# Shaping an antibody around a histidine loop in a FlbD family protein

A histidine sits in a short loop between two strands of the target, a flagellar FlbD family protein from Chryseobacterium. An antibody Fv was modelled against this loop and its surroundings. All structures and binding effects described here were computed, not measured.

Target: MIELLEIHGNPIELNINEIRRYRGTDSPKNGTWIEMNSGTEFRVFESFEEVDEKVEEQKRKATLTNK

Starting Fv: VH: EVQLQQSGPELVKPGASVKISCKASGYTFTPSVMNWVKQSHGKSLEWIGDIVEVLDYTSYNQKFKARATLTVDKSSSTAYMELRSLTSEDSAVYYCVKVLISASSFFVKDVWGTGTTVTVSS VL: DIVMTQSPASLAVSLGQRATISCRASKSIPEIESRWLHWYQQKPGQPPKLLIYLLSNLQSGVPVRFSGSGSGTDFTLNIHPVEEEDVATYYCQHTDTSSITFGSGTKLEIK

Numbering runs sequentially along each chain. Binder residues carry VH or VL, and all others belong to the target.

At the outset, the histidine, His8, lay against VH Trp47 and hydrogen bonded to VH Asp50. Nearby Asn10 hydrogen bonded to VL His38 and VL Thr95. Each variant was built on the current lead and compared with it.

## VH leucine 55 to alanine, VH phenylalanine 106 to serine, VL threonine 97 to isoleucine

The predicted effect on binding was unfavorable, and the starting design stayed. No reliable pose emerged. VH Leu55 had covered Pro28 and Phe45, VH Phe106 had lain across Glu3 and Pro11 through Glu13, and VL Thr97 had touched Phe42. Shrinking both VH side chains probably sacrificed nonpolar contact.

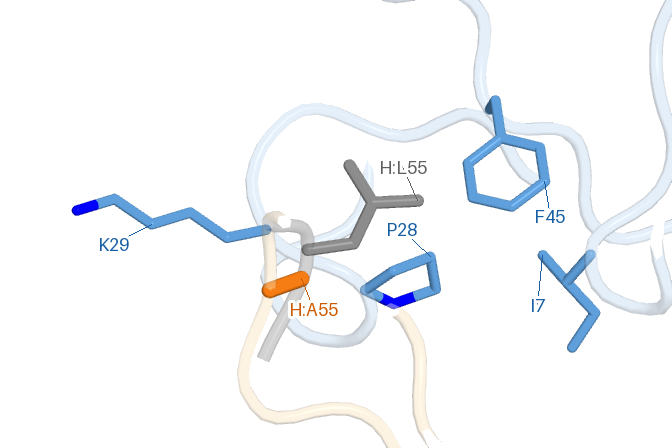
VH leucine 55 to alanine near Pro28 and Phe45, with the old side chain gray, the new one orange and target residues blue. The close-ups each come from a single predicted structure, whose polar contacts are dashed; the discussion ignores those that don't recur across predictions.

## VH valine 99 to isoleucine, VH isoleucine 101 to serine, VH phenylalanine 106 to methionine

Once these edits were introduced, the Fv became a tighter predicted binder and the current lead.

In CDR-H3, VH Ser101 traded packing on Leu5, Gly9 and Phase-neighboring Phe45 for a hydrogen bond to the Gly9 backbone and contact with Pro11. A small polar residue plausibly suits the exposed backbone of a glycine. VH Met106 kept Pro11 through Glu13 but released Glu3, while VH Ile99 only grazed the target. Elsewhere, VH Pro31, VH Val33 and VH Ala103 gained Leu5, His8 and Leu4, respectively. No single edit could be credited.

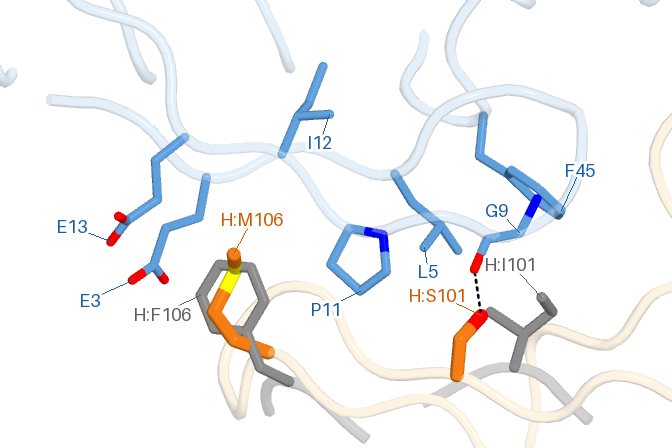
VH phenylalanine 106 to methionine and VH isoleucine 101 to serine, near Gly9, Pro11 and Ile12.

## VH serine 102 to tryptophan, VL threonine 97 to alanine, VL isoleucine 100 to asparagine

Predicted binding deteriorated sharply, and the variant, which had no trustworthy pose, was dropped. In CDR-L3, VL Ile100 had packed on His8 and VL Thr97 on Phe42, so polar or smaller replacements may have loosened that grip. Tryptophan also added considerable bulk where VH Ser102 had just brushed Pro11.

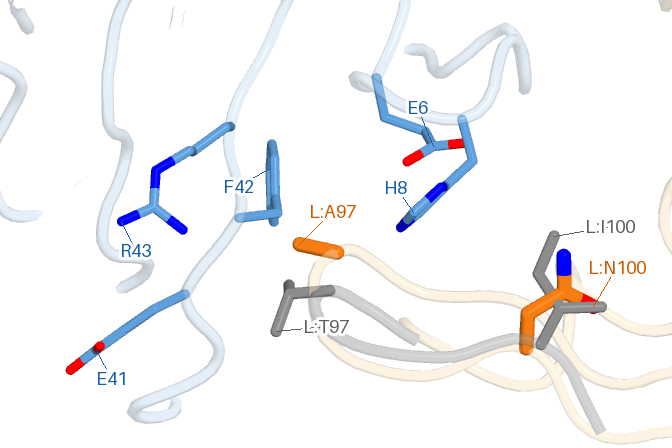
VL threonine 97 to alanine and VL isoleucine 100 to asparagine near His8 and Phe42, overlaid on the earlier pose.

## VH tyrosine 57 to phenylalanine, VL arginine 35 to lysine, VL tryptophan 36 to phenylalanine

The computed affinity roughly equalled that of the current lead, which was kept. VL Phe36 reached the same Glu6, Asn10, Ile12 and Phe42 as tryptophan, suggesting that a smaller ring sufficed. VH Phe57 held Ile7 and Arg43 but lost Ser27 and Pro28, and VL Lys35 gave up a faint touch on Glu13. The VH Leu55 backbone bond to Lys29 and VL Thr97's packing on Phe42 also lapsed, at little apparent net cost.

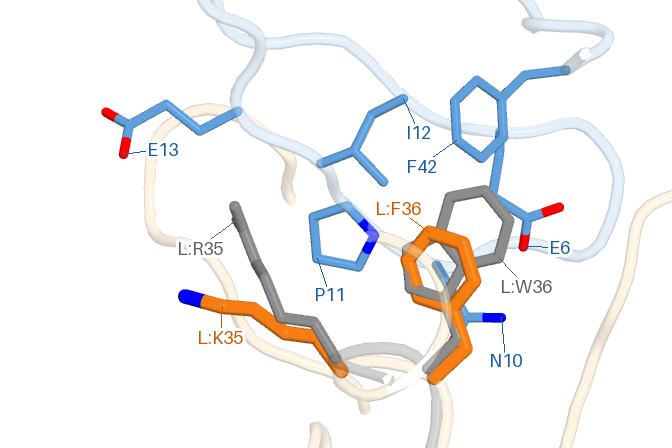
VL tryptophan 36 to phenylalanine and VL arginine 35 to lysine, near Asn10, Ile12 and Glu13.

## VH tyrosine 57 to glutamate, VH alanine 103 to valine, VH methionine 106 to threonine

The modelled effect was strongly unfavorable, so none of these edits was retained. Without a dependable pose, only the former contacts offered clues. Glutamate removed the ring that had rested on Ile7, Ser27, Pro28 and Arg43. Valine may have crowded Leu4 and Leu5, and threonine probably lacked methionine's reach along Pro11 through Glu13.

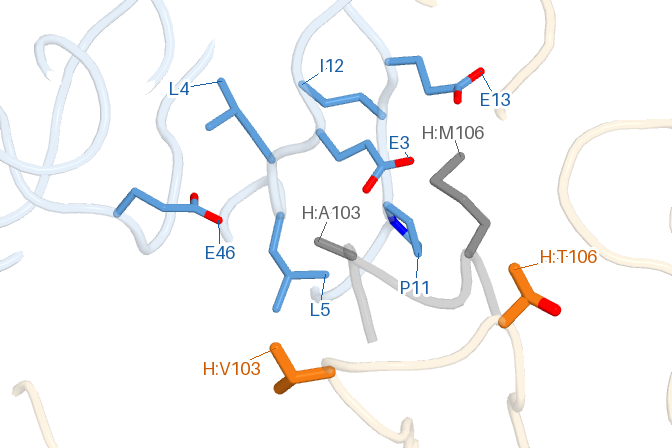
VH alanine 103 to valine and VH methionine 106 to threonine near Leu4, Leu5 and Pro11, overlaid on the earlier pose.

## VH leucine 55 to glutamine, VH valine 108 to methionine, VL arginine 35 to aspartate

With these edits in place, the Fv became a much weaker predicted binder, could not be placed reliably and was discarded. Glutamine put a polar group where VH Leu55 had met Pro28 and Phe45. Aspartate brought negative charge near Glu13, which might have repelled it, and methionine lengthened a side chain already touching Pro11.

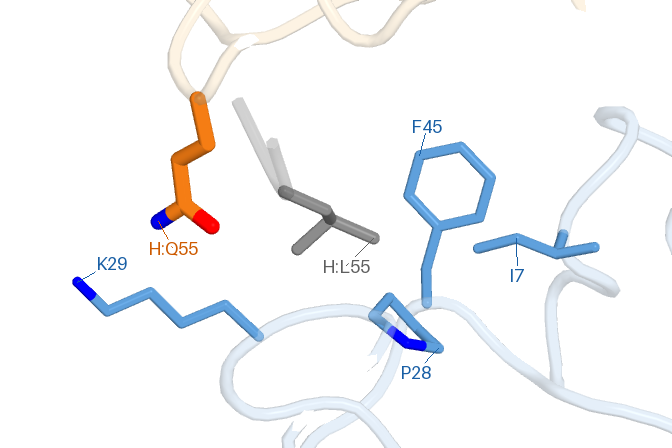
VH leucine 55 to glutamine near Pro28 and Phe45, overlaid on the earlier pose.

## VH valine 33 to leucine, VH serine 101 to lysine, VH phenylalanine 107 to asparagine

Modelled binding fell far below the current lead, which stood, and no convincing pose was found. VH Val33 had fitted against His8 and Phe45, and VH Ser101 against the Gly9 backbone, so larger residues may have overfilled both spots. VH Phe107 had scarcely reached Pro11, leaving its role unclear.

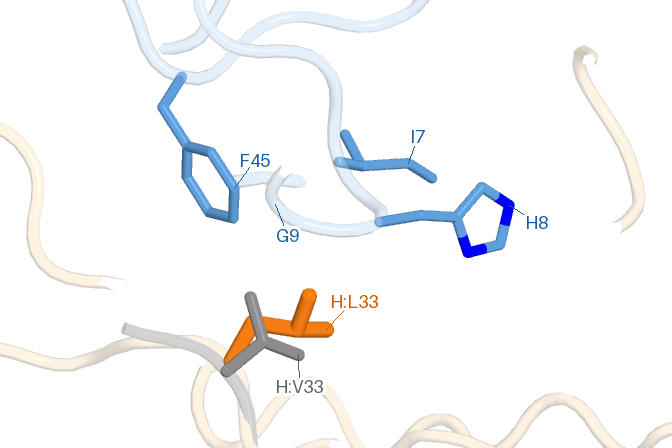
VH valine 33 to leucine beside His8 and Phe45.

## VH valine 52 to phenylalanine, VH serine 104 to asparagine, VL histidine 38 to leucine

The predicted affinity trailed the current lead by a wide margin, and this variant, also lacking a credible pose, was set aside. Leucine could not supply the hydrogen bond from framework VL His38 to Asn10. A ring replacing VH Val52 may have collided with Phe45, while VH Ser104 had only skimmed Glu3.

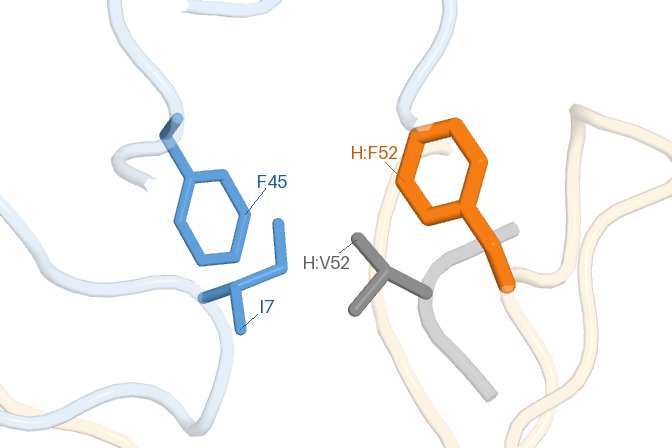
VH valine 52 to phenylalanine near Ile7 and Phe45, overlaid on the earlier pose.

## VH valine 108 to leucine, VL tryptophan 36 to phenylalanine, VL asparagine 57 to lysine

The computed effect was favorable, and this variant became the current lead.

VH Leu108 kept Pro11 and extended to Asn10. VL Phe36 held Glu6, Asn10 and Ile12 but lost Phe42, and VL position 57 made no lasting contact before or after. The VH Leu55 bond to Lys29 and VH Tyr57's packing on Arg43 disappeared. Since VL Phe36 had already appeared in a neutral variant, leucine's extra reach was a plausible, though unisolated, source of the gain.

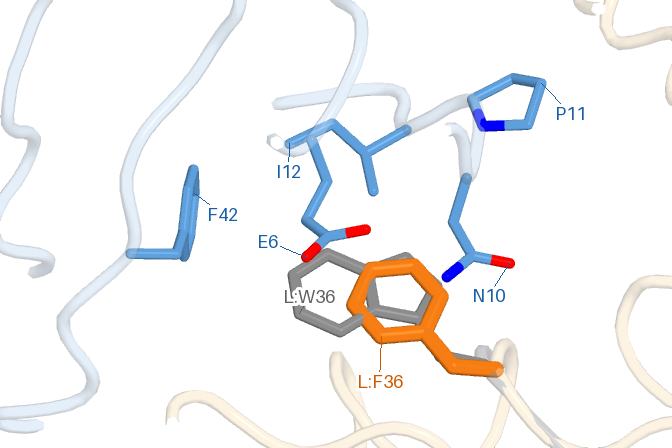
VL tryptophan 36 to phenylalanine among Glu6, Asn10, Ile12 and Phe42.

## VL isoleucine 32 to leucine, VL glutamate 33 to leucine, VL threonine 97 to aspartate

Once these edits went in, the Fv was expected to bind more tightly, and it took over as the current lead.

VL Asp97 kept threonine's contact with Phe42, added a salt bridge to Arg43 and made hydrogen bonds involving backbone at His8 and Arg43. In CDR-L1, VL Leu32 retained Leu14 and Phe42 while exchanging Thr40 for Ile12 and Met36. VL Leu33 still touched Thr40, now without a charge. VH Tyr57 gained a hydrogen bond to Arg43, though VH Leu55 left Phe45. Charge pairing and nonpolar packing may both have helped.

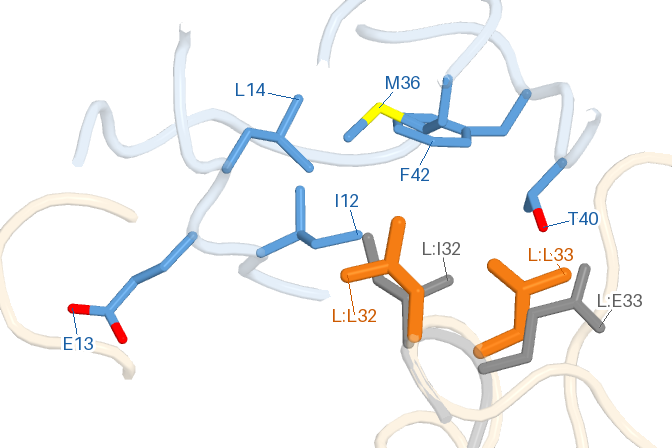
VL isoleucine 32 to leucine and VL glutamate 33 to leucine, near Ile12, Leu14, Met36, Thr40 and Phe42.

## VH leucine 55 to phenylalanine, VH serine 101 to arginine, VL leucine 33 to methionine

Predicted binding worsened, leaving the current lead in place. VH Arg101 lost serine's bond to Gly9 and its firm contact with Leu5. VH Phe55 moved from Pro28 to Leu5 and Phe45, while VH Pro31, VH Val33 and VH Val54 all lost Phe45, perhaps displaced by the ring. VL Met33 stayed on Thr40. New VH Tyr57 contacts, with Phe45 and by hydrogen bond with Ser27, apparently did not compensate.

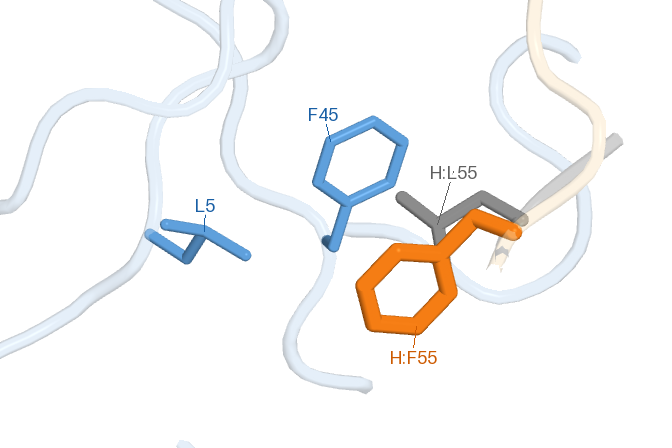
VH leucine 55 to phenylalanine near Leu5 and Phe45, with the old binder overlaid on the new pose.

## VH methionine 106 to proline, VL leucine 33 to glutamate, VL phenylalanine 36 to tryptophan

The modelled affinity lagged far behind the current lead, and the variant was rejected with no secure pose. Both VL edits, beside Thr40 and Asn10 respectively, restored residues that earlier leads had tolerated. That cast suspicion on proline, which could have bent CDR-H3 and lost methionine's coverage of Pro11 through Glu13.

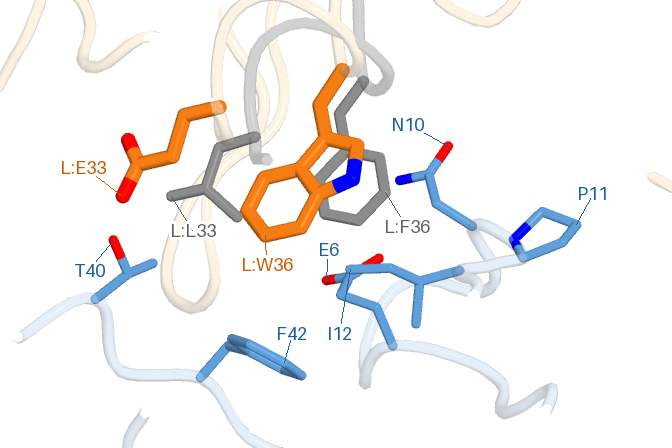
VL phenylalanine 36 to tryptophan and VL leucine 33 to glutamate near Asn10, Ile12 and Thr40, overlaid on the earlier pose.

## VH methionine 106 to proline, VL phenylalanine 36 to tryptophan, VL aspartate 97 to serine

The predicted effect was unfavorable, so the current lead remained. VH Pro106 touched only Pro11, and VL Ser97 kept Phe42 but lost the salt bridge and hydrogen bonds. These losses probably outweighed gains such as hydrogen bonds from VL Trp36 to the Pro11 backbone and from VL Thr95 to Asn10. The drop was milder than in the previous variant, hinting that VL Glu33 had also hurt there.

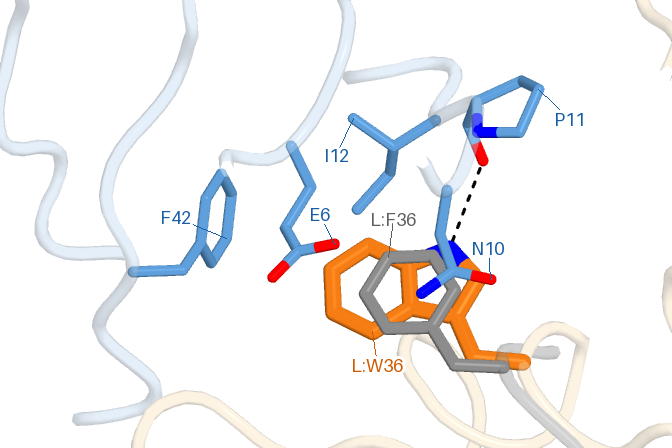
VL phenylalanine 36 to tryptophan beside Asn10, Pro11 and Ile12.

## VH leucine 55 to methionine, VH tyrosine 57 to isoleucine, VL leucine 33 to phenylalanine

These edits made the Fv a weaker predicted binder and were not carried forward. VH Ile57 touched only Asn30, abandoning Ile7, Ser27, Pro28 and the hydrogen bond to Arg43. VH Met55 shifted from Pro28 to Lys29, Asn30 and Phase-adjacent Phe45. VL Phe33 added Phe42, but VH Val54 lost Phe45, and VL Asp97 lost its packing and backbone bond to Arg43. The tyrosine ring may have helped organize this corner.

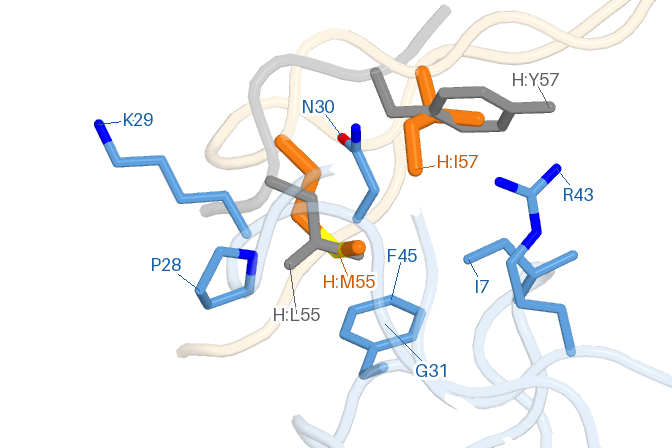
VH leucine 55 to methionine and VH tyrosine 57 to isoleucine, near Pro28, Asn30, Arg43 and Phe45.

## VH serine 59 to glutamate, VH serine 101 to aspartate, VH phenylalanine 107 to tyrosine

Computed binding deteriorated steeply, no reliable pose formed, and the current lead was retained. Aspartate may have buried a charge where VH Ser101 had met Leu5 and the Gly9 backbone. VH Ser59 and VH Phe107 had only grazed His8 and Pro11, so their contacts explained little.

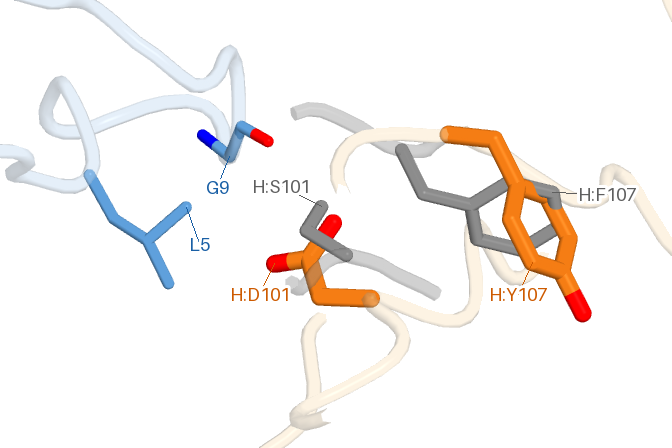
VH serine 101 to aspartate and VH phenylalanine 107 to tyrosine near Leu5 and Gly9, overlaid on the earlier pose.

## What this target wants from a binder

The best design was the variant that introduced VL Leu32, VL Leu33 and VL Asp97. It inherited VH Ile99, VH Ser101, VH Met106, VH Leu108, VL Phe36 and VL Lys57. Its predicted binding far exceeded the starting design's, with moderate confidence in the modelled interface.

Final Fv: VH: EVQLQQSGPELVKPGASVKISCKASGYTFTPSVMNWVKQSHGKSLEWIGDIVEVLDYTSYNQKFKARATLTVDKSSSTAYMELRSLTSEDSAVYYCVKILSSASSMFLKDVWGTGTTVTVSS VL: DIVMTQSPASLAVSLGQRATISCRASKSIPELLSRFLHWYQQKPGQPPKLLIYLLSKLQSGVPVRFSGSGSGTDFTLNIHPVEEEDVATYYCQHTDDSSITFGSGTKLEIK

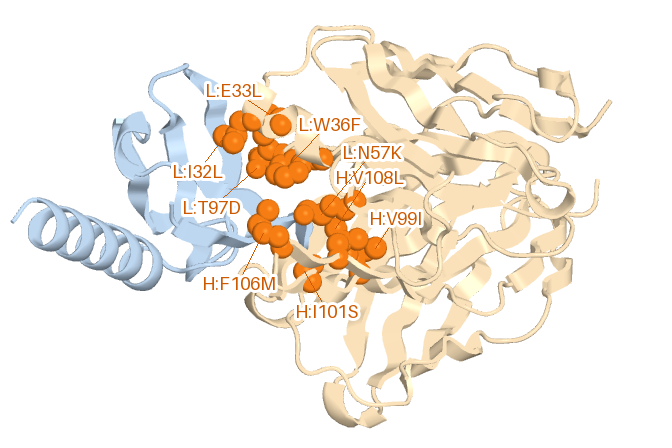
The final complex, with the target pale blue, the binder pale orange and side chains that differ from the start as orange spheres.

Because edits came in groups, the preferences at single positions remained inferences. The predictions favored enclosing His8 with VH Val33, VH Trp47 and VL Ile100, while keeping hydrogen bonds from VH Asp50 to His8 and VL His38 to Asn10. They favored a small, neutral hydroxyl at VH 101 for the Gly9 backbone, and aspartate at VL 97 with tyrosine at VH 57 for Arg43.

Around those polar contacts, the models preferred nonpolar side chains: methionine at VH 106 and leucine at VH 108 near Pro11, a ring at VL 36, leucines at VL 32 and VL 33 for the patch around Leu14, Thr40 and Phe42, and leucine at VH 55 for Pro28. They argued against extra bulk around Phe45, charge at VH 101, a short side chain at VH 106 and loss of the ring at VH 57.